# A helical minibinder against an AIG2-like gamma-glutamyl cyclotransferase

The target, an AIG2-like gamma-glutamyl cyclotransferase from Bacillota: MKTKLYIAYGSNMDIRQMAFRCPTAKLICTSEVDGYRLLFRGSQTGAYATIEKANGYKVPVIVWEIGETDEMNLDRYEGFPAFYYKKDLTVSVNGKLEKAMAYIMDERRSLGEPSYRYYKVIEDAYSEFHLDINILEKALEDTIAEGDGDVY

The starting binder, 76 residues long: MKMKKLSDDQKEELGFLIIHLTYLIQLLIRFIKKIEKSIEEGDDDAEEKIEDDTDIALDLIDRIYDTIKEIKELVF

Here is the predicted structure of the unmutated complex.
């Protein structure tokens, strides 16, 4: 059975949603993606988590092992390739650097504020996995500040 | 309101948006049925299950709306 590593930094950090969406997925570990920052893109009032290159930043992630059917389900849920593209990123897994697939939203899409409901799912995952909540809060701050600057 | 003429790339994007939308609606229906089952069974954890599934269903509705908005912007 072919598997690959997948990194989640949005709603797929929620174990319940992931179990429903990807029934054969296995939780491997938490990790971080260095040189990337977390933001919210999509539209001004309907934005979702994404990452983009930013020196000196890092993004907490959940590393999943997924099968081919799991990836097909994720593609459909994420709206690949319409909203997100795929990229292999380097993450530390049990002290070793590994390649893991990530969905990344097209950077030309607007910065926007996520719904409270969507944000809460991520916030709860940060609490459950003991991740640095300041990074999530910074992501929202950066999104709002840069989105407002685009208008003015 | 007049519809735009779409390039081949834009037609392909529209196709993916429709497929995505269809899948989100299918997922929403599944979660509504999960909620109905939890209500019918009335297990000790039913309230927690219903609350969790409702949150997911409402997120799916938000994503459905956003997808429709994207389609509208592409086509009009």

The site combined helices and loops. The target's helices presented F20 and Y77 among several arginines, a loop supplied G79, P81 and F83, and a strand contributed Y48. Binder helix 1 ran from that loop past target Y77 to F20, while helix 2 made more polar contacts with target R16, Y48 and R109. All structures and binding effects described here were computed, and none has been tested experimentally.

## Along both helices, from target R16 to P81

The first candidate was L24P/D52N. Binder L24, in helix 1, rested against target Y77, and D52, in helix 2, formed a salt bridge with target R16. The pair ranked far worse than the starting design. No reliable bound arrangement emerged, so there were no new contacts to inspect. Proline probably disrupted helix 1, although its effect was not separated from the loss of charge at position 52.

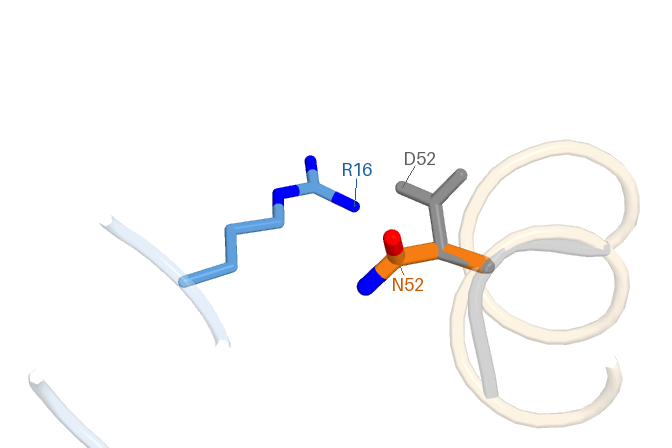
Binder D52N laid onto the earlier design's pose beside target R16, with the old side chain gray, the new one orange and the target blue. Each close-up shows one of several predicted models, with close polar atoms joined by dashes; the text goes by what most predictions agree on, which may be fewer bonds.

F16Y added a hydroxyl to the helix 1 ring that lay against target P81. Predicted binding was essentially unchanged, and the start remained the running best. Tyrosine met the same proline, suggesting that the ring made the contact and the hydroxyl added little.

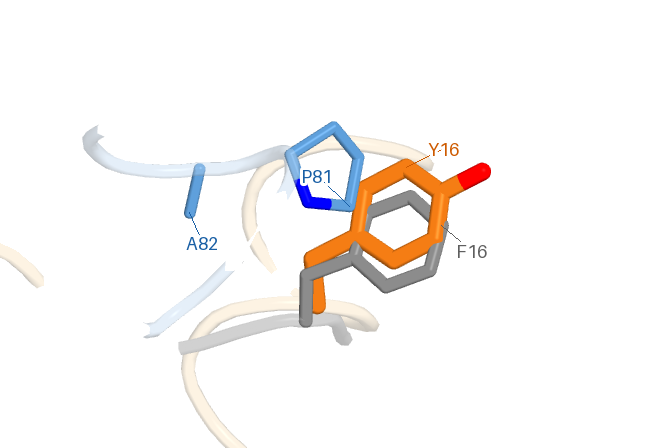
Binder F16Y with target P81 and A82.

D52W replaced the acidic partner of target R16 with a large aromatic residue. It ranked about the same and was not kept. The tryptophan spread over target D14, R16 and Q17, while binder R63 lost its hydrogen bond to target S11. New packing may have offset the missing salt bridge, or the bridge may have been worth little.

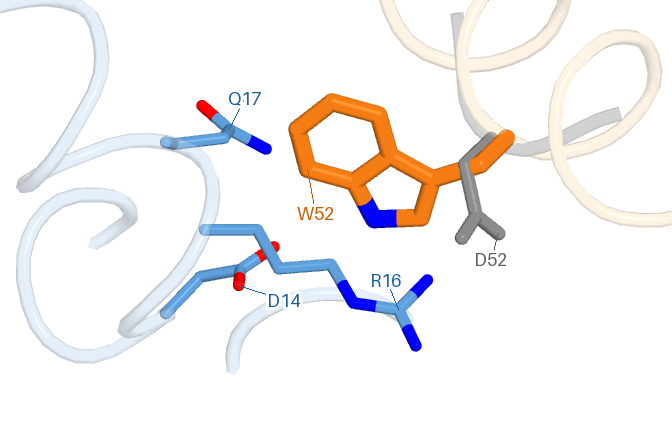
Binder D52W with target D14, R16 and Q17.

R63K shortened a helix 2 residue that hydrogen-bonded to target S11 and Y77 and leaned on Y48 and Y77. The mutation was predicted to be harmless, with no gain to carry forward. Lysine gave up the hydrogen bonds but still touched the tyrosines, so packing plausibly mattered more here than the guanidinium group.

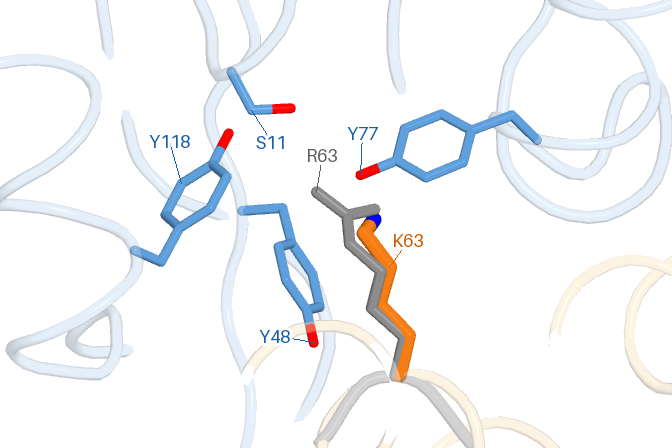
Binder R63K with target S11, Y48, Y77 and Y118.

## Around target Y77 and F83

L17M changed a helix 1 leucine that contacted target A82 and F83. Predicted binding improved, and this became the running best. Methionine touched only F83, but other contacts appeared: binder I19 reached target R76, binder H20 hydrogen-bonded to the backbone of target Y77, and binder T67 met target F83. The flexible, unbranched side chain may have let its neighbors settle more closely onto the target.

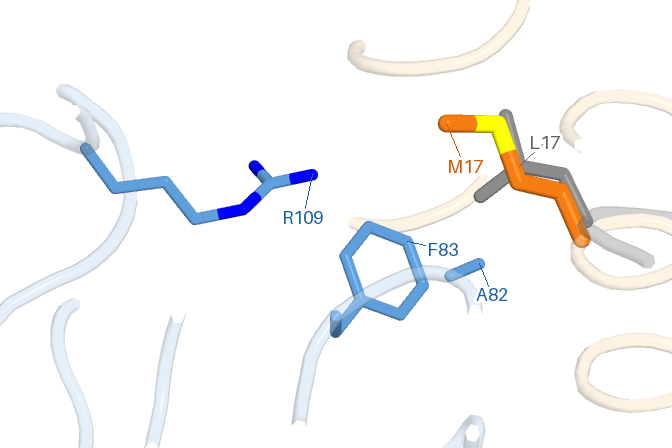
Binder L17M with target A82, F83 and R109.

Next came H20L. This helix 1 histidine hydrogen-bonded to the backbone of target R76, Y77 and G79, and nestled against Y77, G79 and F83. The mutation was predicted to weaken binding. Leucine preserved the packing without the hydrogen bonds, and helix 1 lost contacts with target F20, N73 and R76, although binder D59 gained some with target Q17 and R117. A nonpolar side chain probably covered backbone groups that needed a polar partner.

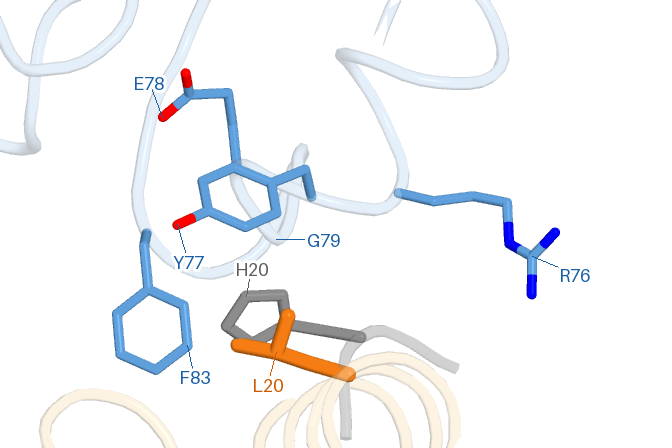
Binder H20L with target R76, Y77, E78, G79 and F83.

One turn along, Y23W enlarged a ring that lay across target N73, R76 and Y77. It ranked worse than the running best. Tryptophan retained R76 and Y77 but left N73. Binder H20 lost its bond to target G79, and binder I19 and R30 lost packing, while binder D59 found polar partners in target R21 and Y77. The bulkier indole may have nudged helix 1 out of its seat.

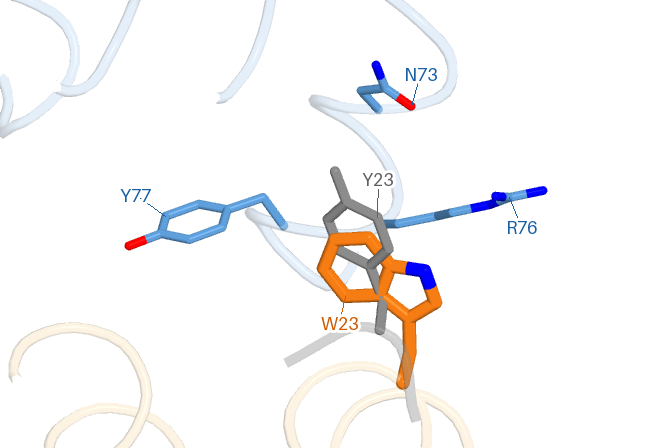
Binder Y23W with target N73, R76 and Y77.

D62P/E70K altered helix 2, where D62 only grazed target Y48, and E70 touched target F83 and formed a salt bridge with R109. Predicted binding was greatly reduced, leaving L17M as the running best. The binder could not be placed on the target with any certainty. Proline could have distorted the helix and lysine could have repelled target R109, but this candidate could not distinguish those effects.

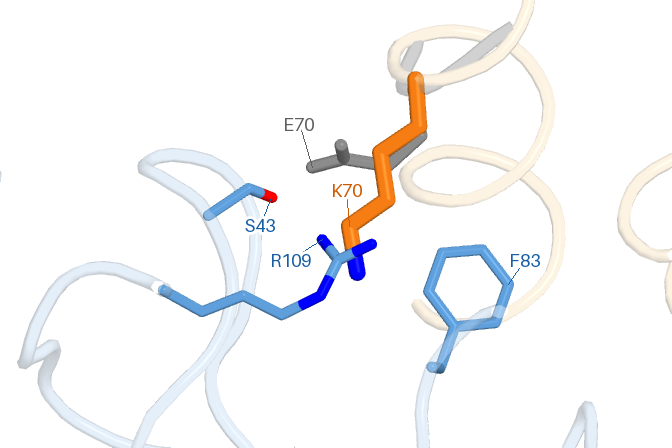
Binder E70K laid onto the earlier design's pose, with target S43, F83 and R109.

## The rings of target F20, P81 and Y48

F16Y/F31V changed two helix 1 phenylalanines, which contacted target P81 and F20, respectively. Together the mutations were predicted to strengthen binding, and both joined L17M in the running best. Each new residue kept its predecessor's partner. Binder I56 now also reached target F20 and binder Y23 hydrogen-bonded to target N73, while binder T67 left target F83. Since F16Y alone had made little difference earlier, valine was the likelier contributor, perhaps by leaving more room for the target's ring.

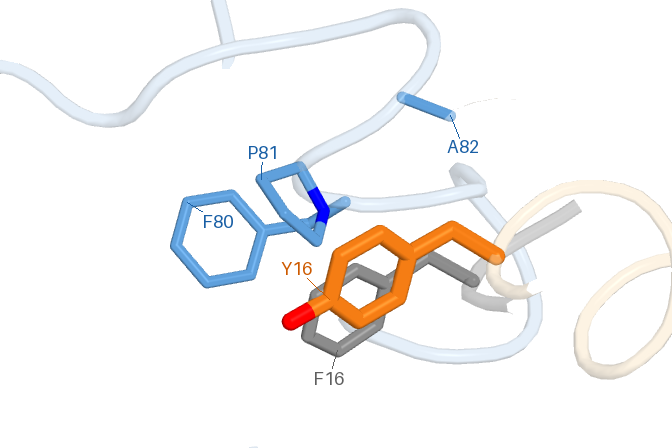
Binder F16Y with target F80, P81 and A82.

R63M removed the charge from the arginine that bonded to target S11 and Y77 and lay against Y48. It ranked level with the running best and was set aside. Methionine retained the packing on target Y48 and Y77 without the hydrogen bonds. Elsewhere, binder R30 and D59 gained hydrogen bonds and binder Y23 lost its own. As with lysine, a long side chain against the tyrosines seemed sufficient.

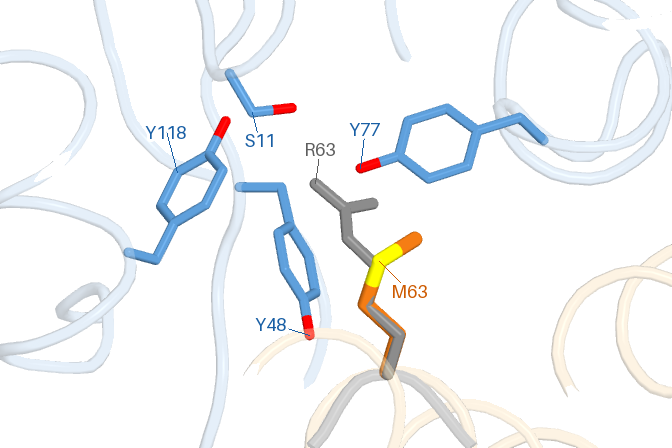
Binder R63M with target S11, Y48, Y77 and Y118.

Y16W put a larger ring where the binder's tyrosine met target P81. Predicted binding stayed about the same, so tyrosine remained. Tryptophan found no partner beyond P81, and binder H20 lost its bond to the backbone of target Y77. The small proline surface apparently offered little to an extra ring.

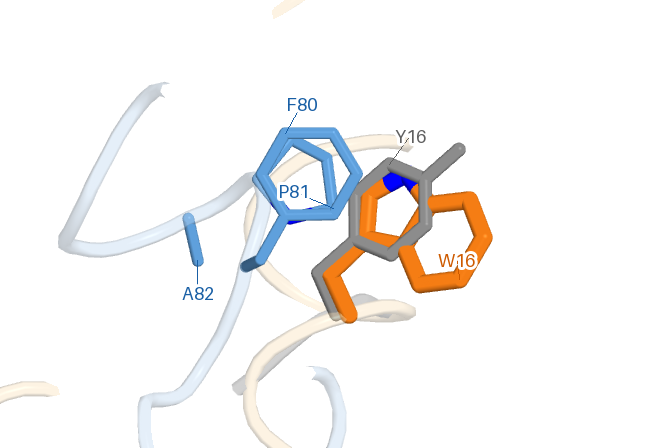
Binder Y16W with target F80, P81 and A82.

R63K was then made in the current running best, where the arginine still contacted target S11, Y48 and Y77. It was predicted to be neutral and was not retained. Lysine again kept the tyrosine packing and shed the hydrogen bonds. Binder D55 formed a salt bridge with target R117 and binder D59 engaged target Q17 and R117, which may have provided some compensation.

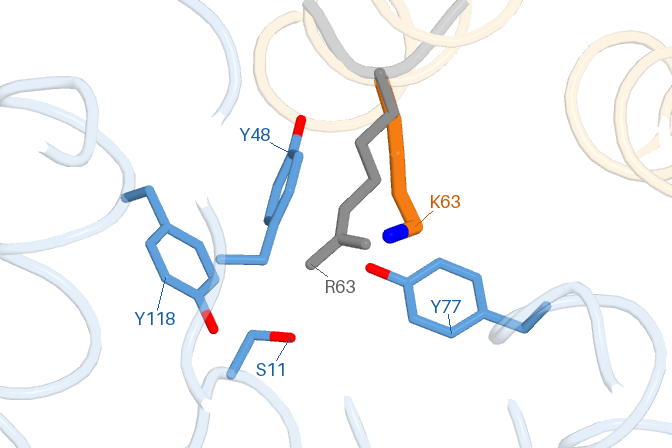
Binder R63K beside target S11, Y48, Y77 and Y118.

## The charged contacts at target R109 and R16

E70D shortened the helix 2 acid that touched target F83 and paired with R109. The ranking hardly moved, and glutamate stayed. Aspartate maintained those contacts, although binder E13 lost its own salt bridge to target R109. The arginine was presumably flexible enough to meet either length of acid.

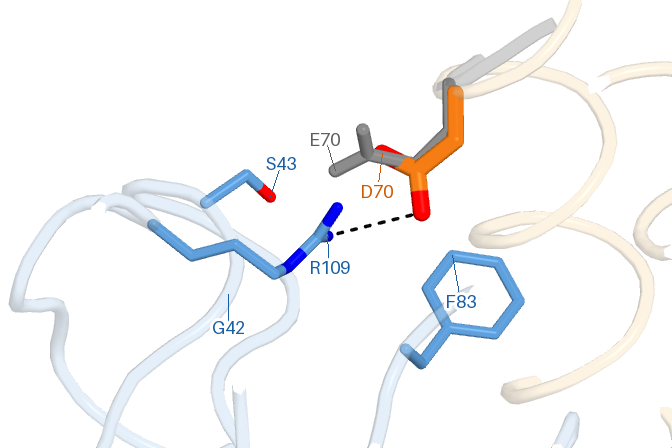
Binder E70D with target G42, S43, F83 and R109.

At the other end of helix 2, D52E lengthened the acid paired with target R16. This left predicted binding unchanged and the running best in place. Glutamate touched the arginine but no longer formed a salt bridge. Taken with D52W, that suggested a dispensable ion pair, as is common where water competes for the charges.

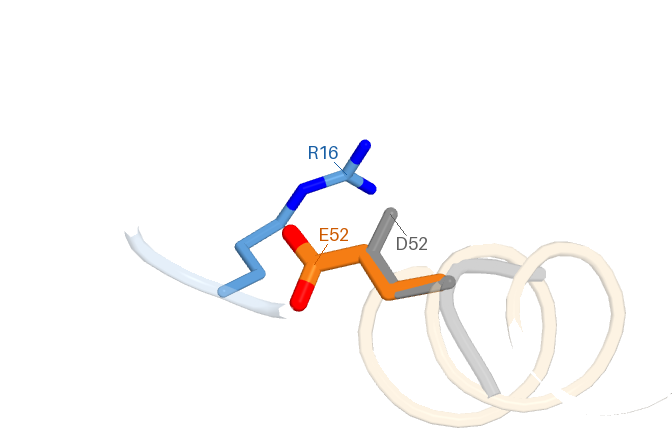
Binder D52E with target R16.

## Helix 1 across target F20, Y77 and P81

L24W/K34V replaced the leucine against target Y77 and a lysine against target F20. The candidate ranked far worse and was dropped. Both new residues kept those partners, but binder L27 shifted from target F20 to Y77. Binder E13 and Y23 lost their polar links to target R109 and N73, while binder Y16 reached target A82 and binder D53 paired with target R16. Tryptophan may have crowded the middle of the interface, and valine is a modest helix former, but neither mutation was tested alone.

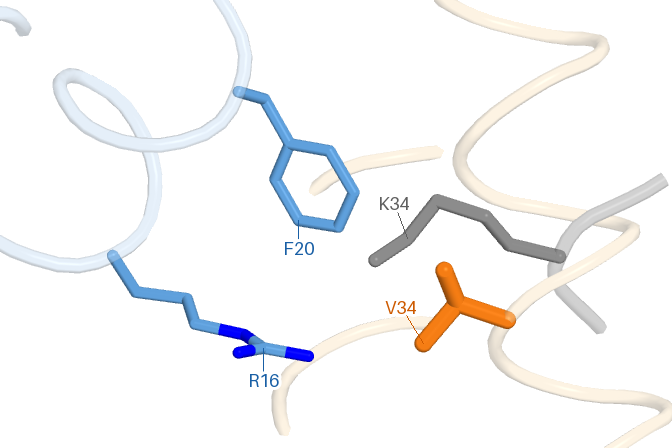
Binder K34V with target R16 and F20.

Y16F took the hydroxyl back off the ring facing target P81. It was predicted to be harmless, and the running best kept tyrosine. Phenylalanine made the same contact. Because binder V31 was still present, this reversal supported F31V as the source of the earlier pair's predicted gain.

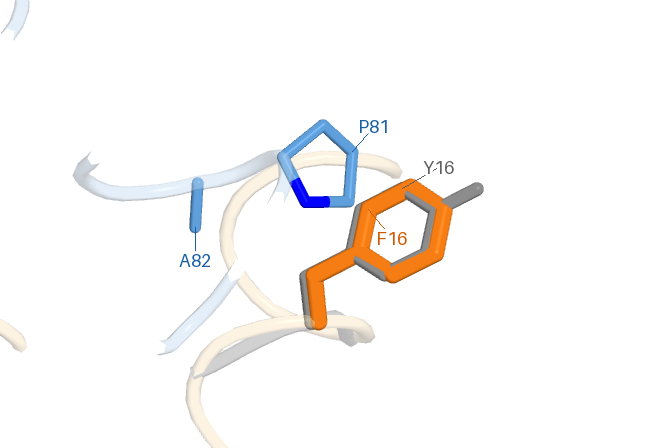
Binder Y16F with target P81 and A82.

K34A trimmed the lysine beside target F20 to a methyl group. The mutation was predicted to be helpful and entered the running best. Alanine still touched F20, binder L27 extended its packing to target R21 and Y77, and binder Y23 exchanged its hydrogen bond with target N73 for one with the R21 backbone. Binder E13 lost its salt bridge, and binder R30 its packing against target F20. Alanine may have allowed a closer fit, stabilized the helix or relieved repulsion from nearby target arginines.

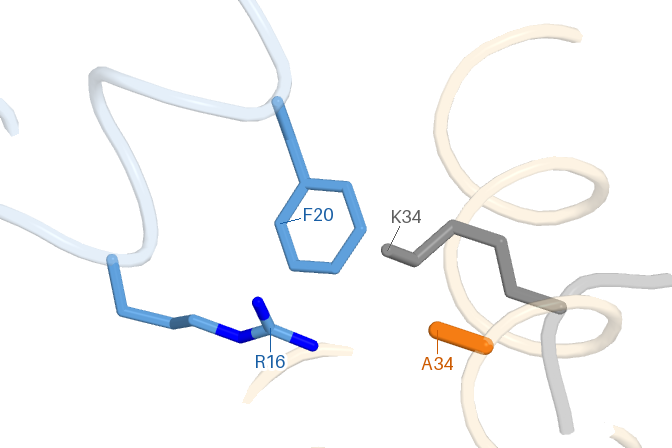
Binder K34A with target R16 and F20.

With A34 in place, Y16W again enlarged the binder ring resting on target P81. Predicted binding was much the same, and the mutation was not adopted. Tryptophan kept the proline contact, while binder K69 went from hydrogen-bonding with target T45 to simply touching it. Ring size again appeared to matter little.

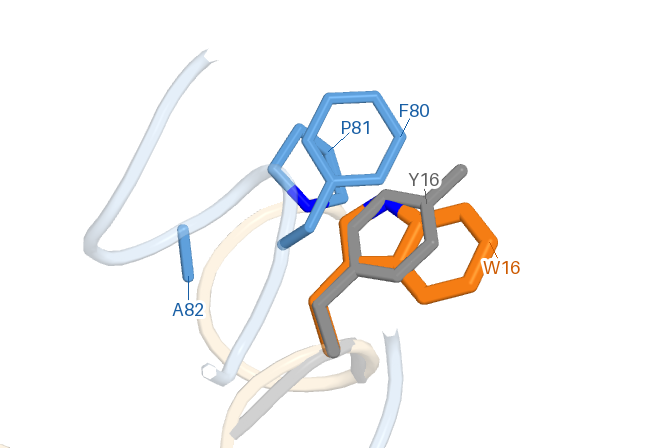
Binder Y16W beside target F80, P81 and A82.

## The whole interface

The best design overall carried L17M/F16Y/F31V/K34A. It ranked far better than the start, and its interface was predicted with confidence.

Its sequence: MKMKKLSDDQKEELGYMIIHLTYLIQLLIRVIKAIEKSIEEGDDDAEEKIEDDTDIALDLIDRIYDTIKEIKELVF

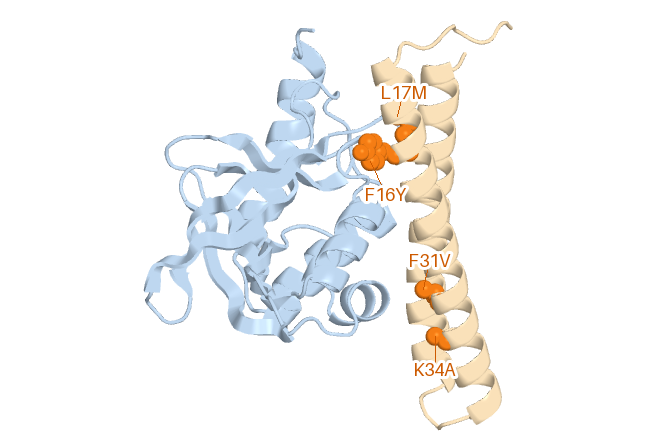
The whole final complex, with the target pale blue, the binder pale orange and the side chains that differ from the start as orange spheres.

The predictions favored a helix 1 that combined close packing with hydrogen bonds to the target backbone. Binder H20 supplied such bonds at target R76, Y77 and G79, and leucine was an inadequate substitute. Methionine was preferred to leucine at binder position 17, beside target F83, and tyrosine to tryptophan at 23. Around target F20, the preference was for small nonpolar residues, with alanine at binder position 34 and probably valine at 31. Binder L24 and L27 covered target Y77, while phenylalanine, tyrosine and tryptophan served about equally at position 16.

Helix 2 was more permissive where single mutations probed it. Binder position 63 accepted arginine, lysine or methionine against the target's tyrosines, position 70 took either acid opposite target R109, and position 52 did not need its salt bridge. The predictions argued against removing the polar side chain at binder position 20 or enlarging the ring at 23. On the less certain evidence of paired mutations, they also disfavored proline within either helix, tryptophan at 24 together with valine at 34, and a positive charge facing target R109.